The target is a DNA-binding XRE family transcriptional regulator from Rhodobacterales.

Target sequence: MRPDIILTPSDLAHVLKRRRKEFGVRQEELAGLFALSRFTVIAAESGEGDPKLSTVLKLVEALGLRLVAIPNVVADRLVLPDPPPPPPDHVDVDDADWEIGEGPQ

Starting nanobody, numbered sequentially along the chain: QVQLVESGGGLVQAGGSLRLSCAASGSVFSLDVLGWYRQAPGKQRELVAAITSTGSANYADSVKGRFTLSRDNAKNTVYLQMNSLKPEDTAVYYCNVLPKRGYWGQGTQVTVSS

The predicted pose of the binder on its target:
Amino acid sequence: MRPDIILTPSDLAHVLKRRRKEFGVRQEELAGLFALSRFTVIAAESGEGDPKLSTVLKLVEALGLRLVAIPNVVADRLVLPDPPPPPPDHVDVDDADWEIGEGPQ
Amino acid sequence: QVQLVESGGGLVQAGGSLRLSCAASGSVFSLDVLGWYRQAPGKQRELVAAITSTGSANYADSVKGRFTLSRDNAKNTVYLQMNSLKPEDTAVYYCNVLPKRGYWGQGTQVTVSS
Repeated sequence: MRPDIILTPSDLAHVLKRRRKEFGVRQEELAGLFALSRFTVIAAESGEGDPKLSTVLKLVEALGLRLVAIPNVVADRLVLPDPPPPPPDHVDVDDADWEIGEGPQ
Repeated sequence: QVQLVESGGGLVQAGGSLRLSCAASGSVFSLDVLGWYRQAPGKQRELVAAITSTGSANYADSVKGRFTLSRDNAKNTVYLQMNSLKPEDTAVYYCNVLPKRGYWGQGTQVTVSS
């Protein structure tokens, strides 16, 4: 898995939304489960706000992420294609995003 | 690659208790987030409880105070203790972890009779 480089609120929004979908939860579930307001989650995923750092840290923890600070030269190496191959999968890793009623895949 | 096996479901009377287990194989169980989900017939799957990498456990309002997560990293297992069960808790229960979204297990059936 390659790290995401976050430089703008829009970058953050894309990362948060993708992680939420990977976790398989709706925005209202994330808000309710992790003690966030629904408005906070919606605003952060819109990319149009400037969320407080405390909000960002809470969201990234809720989605199993951490913020790290690394020098740009190191970050450039992490972004370049040097991926481990994806592990073989038992089922198709498709659009498990938000899907209602999707059973075991 | 991680495999998750749910177990511990069964038939129980209202007010009763069950403990569900989510056992992981492979190297990734020390992962970021593990969630317990449930799906009743004709309803969408919902997240009911989750535990983060820092050990914070969080619960949906419908189960708060009745369900408790615990984690045994040595055994790569997460437990969901379900107390004061209600008929509306009847569902197939699943566990899953980030970032592995390629598979859901078969789940474990919980049936609560009134």

All structures and binding outcomes here are computed predictions, not measurements.

The first step combines D32P and S53I. The binder's Asp32, in CDR1, forms a salt bridge with target Arg19 and rests against target Gly64, while Ser53, in CDR2, grazes target Arg66. Relative to the starting design, the pair lowers predicted affinity. The variant cannot be placed reliably on the target. Proline has no charge to offer Arg19, which may contribute.

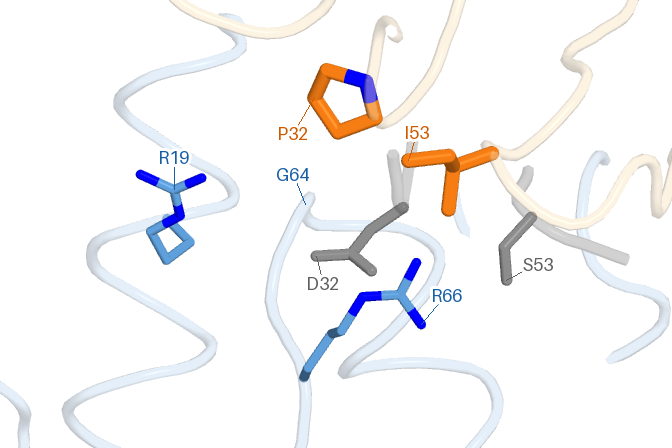
D32P and S53I near target Arg19, Gly64 and Arg66, with old side chains in gray, new ones in orange and target residues in blue. Only one of the repeated predictions is pictured each time, with dashes for its possible hydrogen bonds; only those that persist from model to model count as bonds in the text.

The next step joins D32P to G35L and L98V. Besides Asp32, this changes CDR1's Gly35, just within reach of target Phe23, and CDR3's Leu98, nestled among target Arg19, Glu22, Phe23 and Leu63. Were the binder to take on these replacements, the expected result would be a loss of binding. No dependable pose emerges. The salt bridge is again forfeited, and the shorter valine may fill Leu98's space less well.

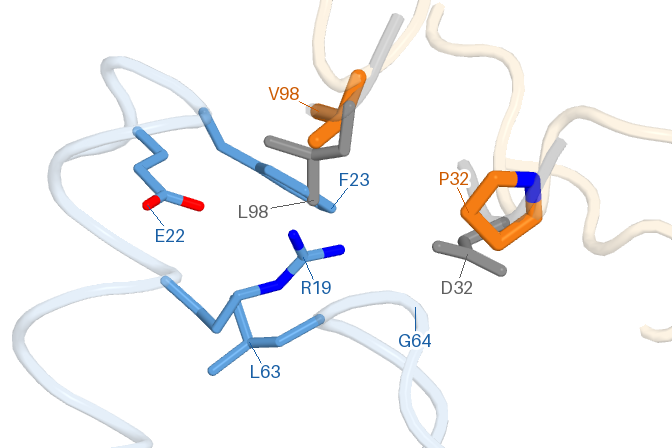
L98V and D32P beside target Arg19, Glu22, Phe23, Leu63 and Gly64.

S56Y, Y59N and G102D change peripheral positions. In CDR2, Ser56 brushes target Glu61 and Tyr59 brushes target Gly32 and Leu33; CDR3's Gly102 has no lasting partner. Predicted affinity is diminished versus the best design so far. The placement is uncertain, and the faint original contacts do not explain the loss.

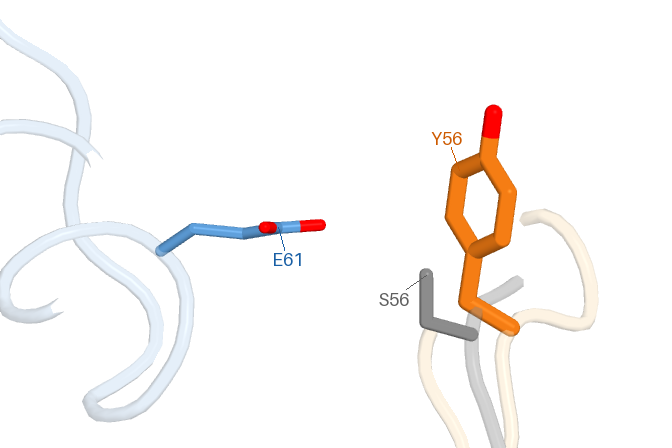
S56Y near target Glu61, with the variant laid onto the earlier pose.

D32N and R101S swap the binder's salt-bridging aspartate for its neutral amide and shorten a CDR3 arginine that has no regular contact. The modelled consequence is weakened binding, with no trustworthy pose. Every variant lacking Asp32 has so far fared worse, suggesting that its charge matters in the starting arrangement, although it is never changed alone.

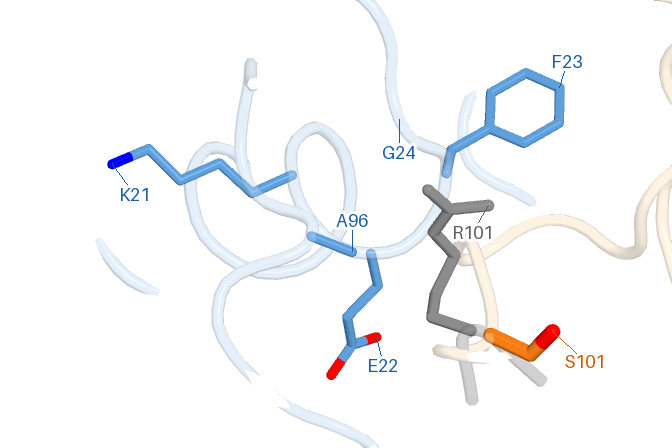
R101S near target Lys21, Glu22 and Phe23, with the variant laid onto the earlier pose.

P99G and R101L both fall in CDR3, where Pro99 lies against target Met1 and Arg101 is unengaged. The pair leaves computed affinity about unchanged. Since the variant's pose is unresolved, this is weak evidence that either position is free to vary, and the starting design stays in place.

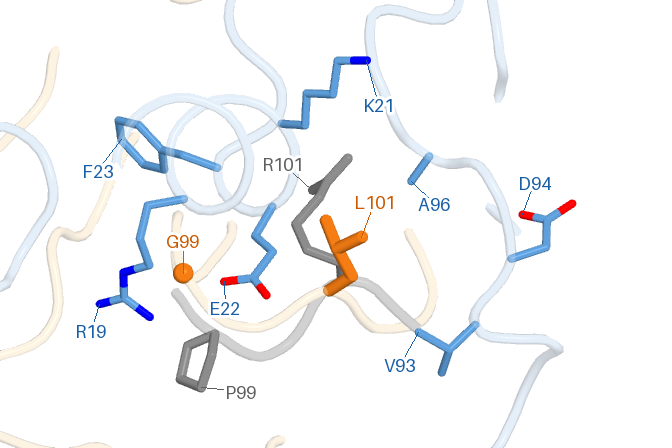
R101L and P99G near target Arg19, Glu22 and Phe23, with the variant laid onto the earlier pose.

A50P, N58S and Y59D rework CDR2. Asn58 sits against target Leu33 and Phe34, Ala50 skims these and target Phe23, and Tyr59 is at the edge of target Gly32 and Leu33. Modelled with the target, the variant seems a weaker binder, and its position is unclear. Proline may distort the strand, or aspartate may be poorly suited to such nonpolar neighbours.

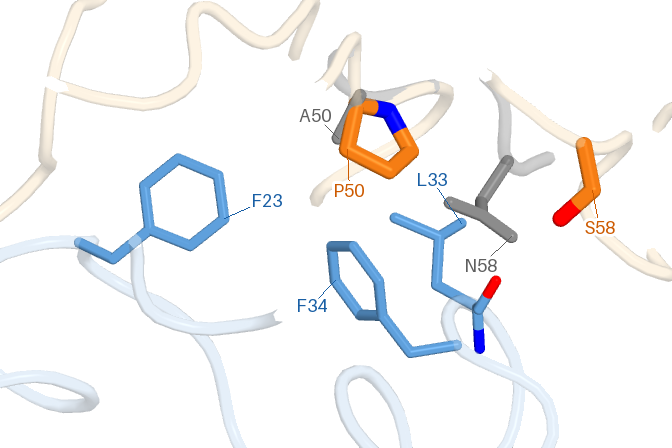
N58S and A50P near target Phe23, Leu33 and Phe34, with the variant laid onto the earlier pose.

D32H, N58W and L98E alter the binder's links to target Arg19, to the Leu33 and Phe34 patch, and to the surface around Phe23, respectively. Against the best design so far, they lower predicted affinity. No convincing complex results. One plausible cost is bringing a carboxylate up to the target's aromatic Phe23 and acidic Glu22, though the other replacements could matter as much.

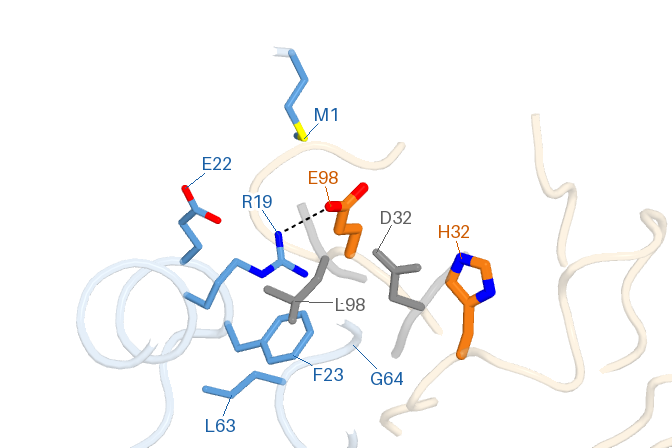
L98E and D32H with target Arg19, Glu22, Phe23 and Leu63.

T54Y and G102R replace CDR2's Thr54, which hydrogen bonds to target Glu61, and the unengaged Gly102. A binder taking on both would be expected to lose binding strength. The modelling does not settle on a pose. Tyrosine may hold its hydroxyl too far out to reproduce threonine's bond.

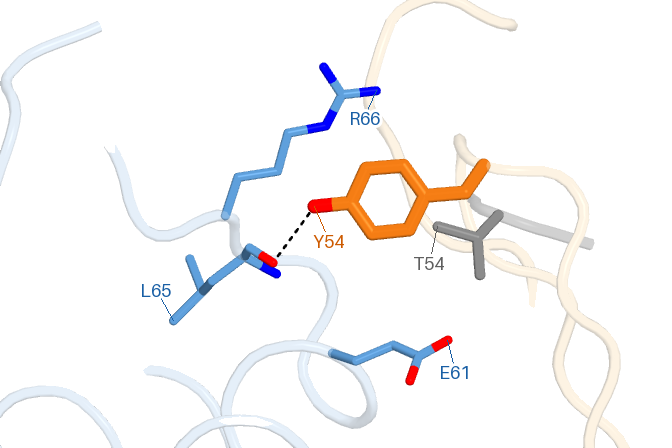
T54Y near target Glu61, Leu65 and Arg66.

The following step makes T54R, N58G and K100S. Thr54 supplies that bond to target Glu61, Asn58 leans on target Leu33 and Phe34, and CDR3's Lys100 has no stable contact. Predicted affinity improves greatly, and this becomes the best design so far. The binder shifts on the target, with Arg54 lying against Glu61, Gly58 only skimming Leu33 and Phe34, and Ser100 grazing target Pro87.

New hydrogen bonds join binder Ser56 to target Glu61, the binder's Tyr59 backbone to the target's Leu33 backbone, and framework Lys64 to the target's Gly32 backbone. In exchange, framework Tyr37 and Gln44 lose their bonds to the target's Phe23 backbone and Arg26, and framework Leu47 leaves target Val25. Removing the side chain at 58 may let CDR2 settle closer while arginine complements the glutamate, but the gain belongs to all three replacements together.

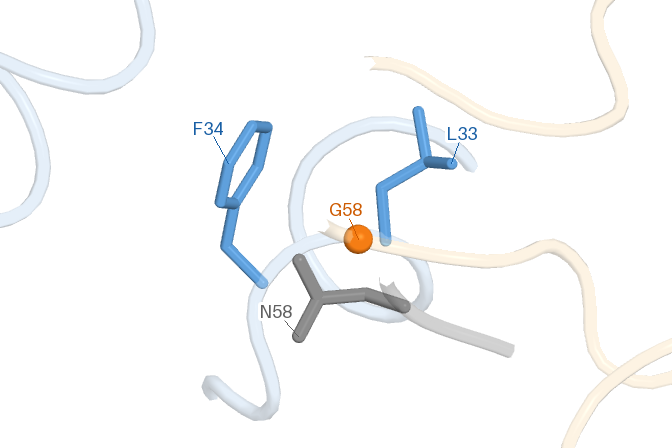
N58G beside target Leu33 and Phe34.

On this new base, S56T and Y59S change the binder residues bonded to target Glu61 and to the target's Leu33 backbone. The computed consequence is strengthened binding, and both are carried forward. Thr56 keeps the Glu61 hydrogen bond. Ser59 loses the backbone bond and only brushes target Gly32 and Leu33, while binder Pro99 gains contact with target Arg19. Threonine's branching may steady its hydroxyl, but its share of the gain is unknown.

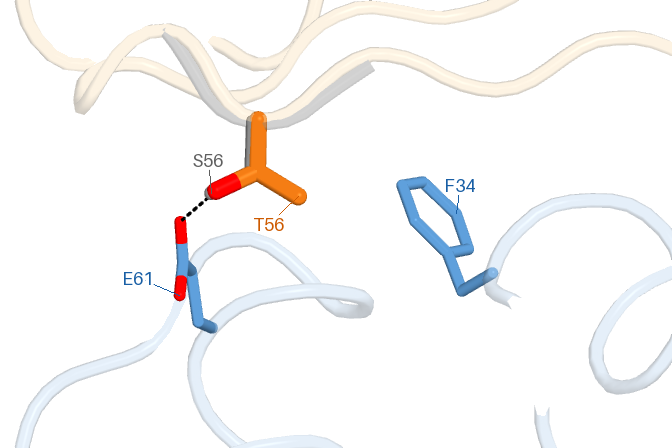
S56T with target Phe34 and Glu61.

G58L and G102Y add bulk where the binder's Gly58 lightly meets target Leu33 and its Gly102 lightly meets target Pro87 and Pro88. The pair lowers predicted affinity sharply and leaves no credible pose. Leucine would normally suit a hydrophobic patch, but a close-fitting CDR2 may have no room for it.

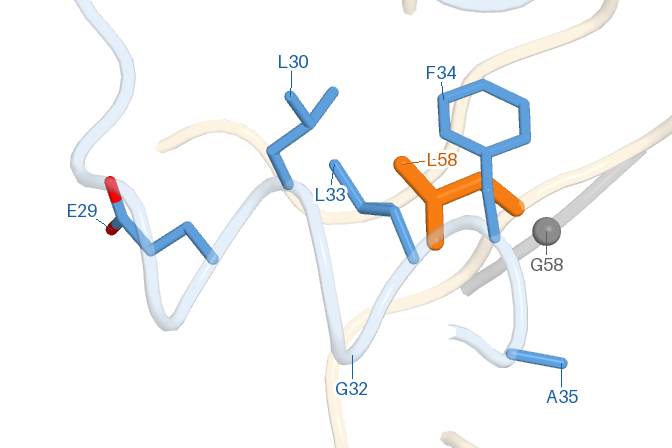
G58L near target Gly32, Leu33 and Phe34, with the variant laid onto the earlier pose.

T52N and S59M also concern CDR2. Thr52 rests against target Phe34 and Glu61 and hydrogen bonds to the latter, while Ser59 skirts target Gly32 and Leu33. In the model, this variant appears a far weaker binder. Asn52 keeps the Phe34 contact but loses Glu61, and Met59 merely grazes Leu33. The missing bond is a likely cause, since asparagine, though polar, places its donor differently from threonine.

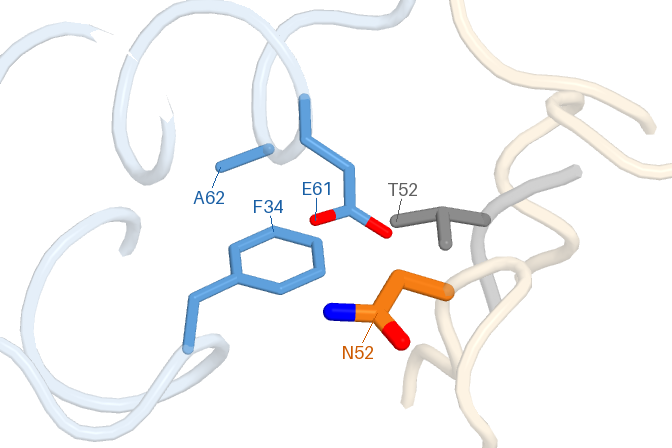
T52N near target Phe34, Glu61 and Ala62.

G58N and S59Y restore the binder's starting residues at positions now in faint contact with target Leu33 and, for Ser59, Gly32. Compared with the best design so far, they cut predicted affinity steeply, and the pose becomes unreliable. Tyr59 has already worked alongside Gly58, so suspicion falls mainly on the side chain returned to 58.

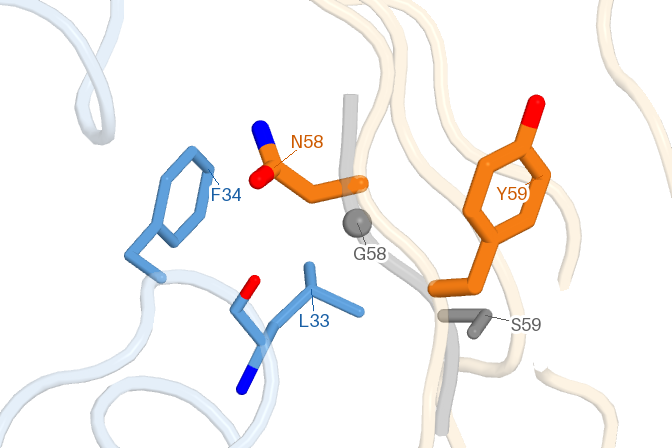
G58N and S59Y beside target Leu33 and Phe34.

L34V and L98M are both conservative. CDR1's Leu34 has no persistent target contact, and Leu98, in the shifted pose, lies against target Phe23. Adopting them gives an expected improvement in binding, and the variant becomes the best design so far. Val34 remains out of contact and Met98 still meets Phe23. Flexible methionine may fit the ring better, or valine may help from within the fold; the contacts do not distinguish these explanations.

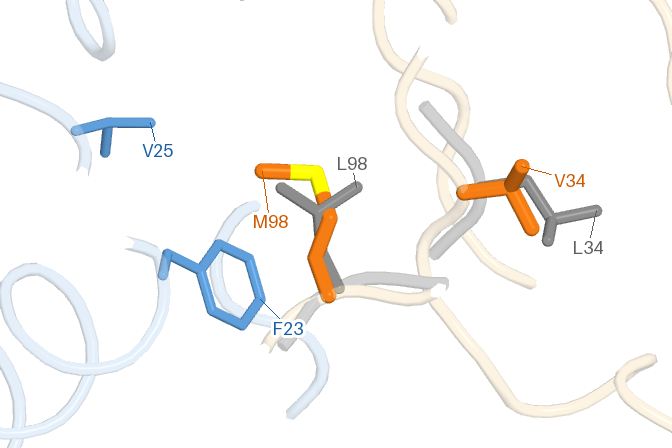
L98M and L34V with target Phe23 and Val25.

G58Y and R101G change the binder's glycine beside target Leu33 and Phe34 and its arginine, which now rests on target Pro84. Predicted affinity falls far below that of the best design so far. Tyr58 does press against both hydrophobic residues, but the pose moves: Arg54 loses its packing against target Glu61, and Lys64 its bond to the target's Gly32 backbone. Gly101 only skims target Pro86, Pro87 and His90. The ring probably wedges the binder out of position, so a fuller local contact comes at the expense of others.

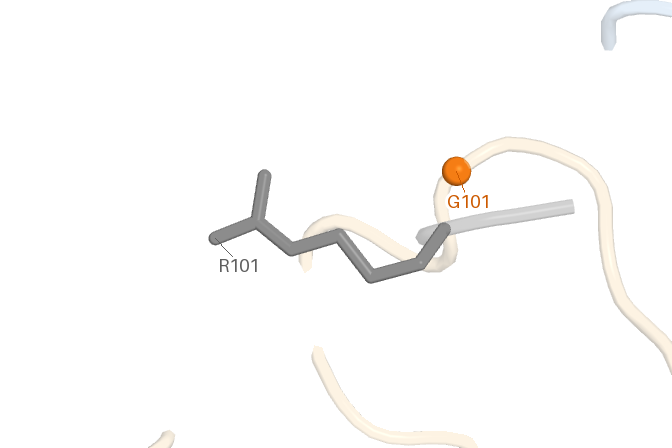
R101G, with the old binder laid onto the new pose and no target residue close enough to draw.

T52V, R54K and R101Y replace the binder's Thr52, which meets target Phe34 and bonds to Glu61, its Arg54, now salt-bridged to Glu61, and its Arg101 on target Pro84. The modelled consequence is greatly weakened binding. Val52 retains only Phe34, Lys54 just brushes target Glu61 and Arg66, and Tyr101 lies against target Glu22, Pro83 and Pro84. The pose shifts, with framework Tyr37 and Leu47 recovering starting contacts. These apparently cannot compensate for loosening the hold on Glu61: valine has threonine's shape without its hydroxyl, and lysine here does not reproduce arginine's salt bridge.

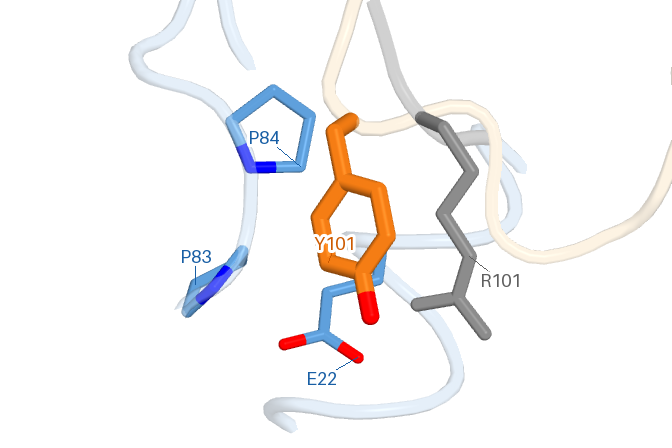
R101Y near target Glu22, Pro83 and Pro84, with the old binder laid onto the new pose.

R54S and M98L exchange the binder's salt bridge partner for target Glu61 and its residue against target Phe23. The pair lowers predicted affinity. Ser54 still hydrogen bonds to Glu61, and Leu98 still meets Phe23. A short neutral donor is probably a poorer partner than arginine, though losing methionine may also count.

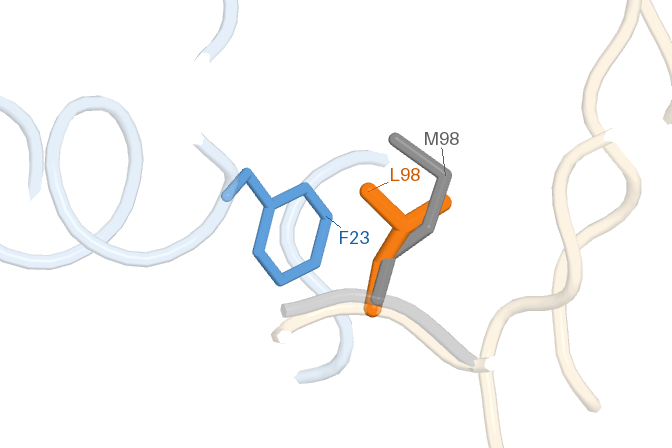
M98L at target Phe23, with the old binder laid onto the new pose.

A50N and G58K put larger polar side chains at two CDR2 positions that lightly touch target Leu33 and Phe34. As modelled, the variant seems a much weaker binder and has no well-defined pose. Crowding this nonpolar patch with an amide and a charge is a likely reason.

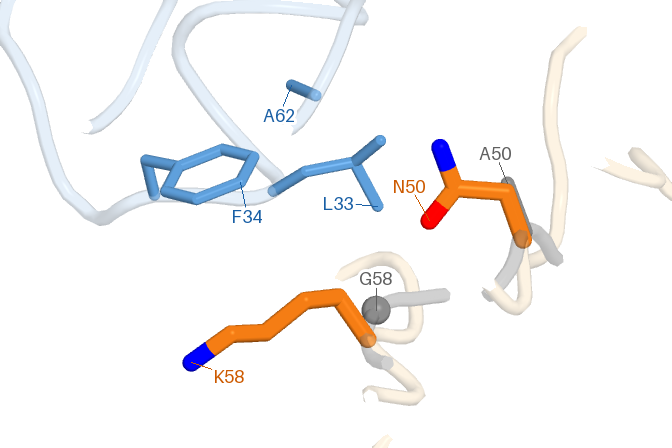
G58K and A50N near target Leu33, Phe34 and Ala62.

The best design overall is the one reached with L34V and L98M, which also carries T54R, S56T, N58G, Y59S and K100S. It is predicted to bind far better than the start, with a confidently modelled interface.

Final sequence: QVQLVESGGGLVQAGGSLRLSCAASGSVFSLDVVGWYRQAPGKQRELVAAITSRGTAGSADSVKGRFTLSRDNAKNTVYLQMNSLKPEDTAVYYCNVMPSRGYWGQGTQVTVSS

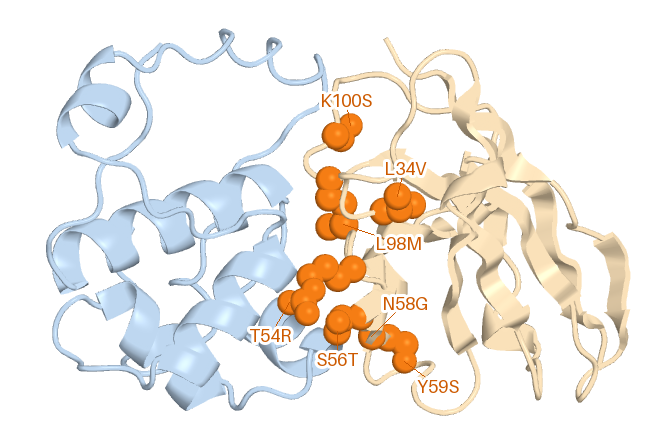
The whole final complex, with the target in pale blue, the binder in pale orange and side chains that differ from the start as orange spheres.

The predictions favor a binder that surrounds the target's Glu61 from CDR2, with threonine hydroxyls at 52 and 56 and arginine at 54. They also favor nonpolar cover for the target's Phe23, supplied by Val33, Met98 and Pro99, the last also reaching target Glu22. The target's Leu33 and Phe34 are met by binder Leu47 and Thr52, with small residues nearby: alanine at 50, serine at 59 and especially glycine at 58. At the margins, binder Lys64 bonds to the target's Gly32 backbone and Arg101 rests on target Pro84.

In this pose, the predictions argue against adding a side chain at 58, whether hydrophobic, polar or charged, and against giving up the hydroxyl at 52 or the arginine at 54. Because every step changes several residues, these preferences are inferences from recurring patterns. Together they point to a close, uncrowded fit over the target's Leu33 and Phe34, with donors and a positive charge directed at its Glu61.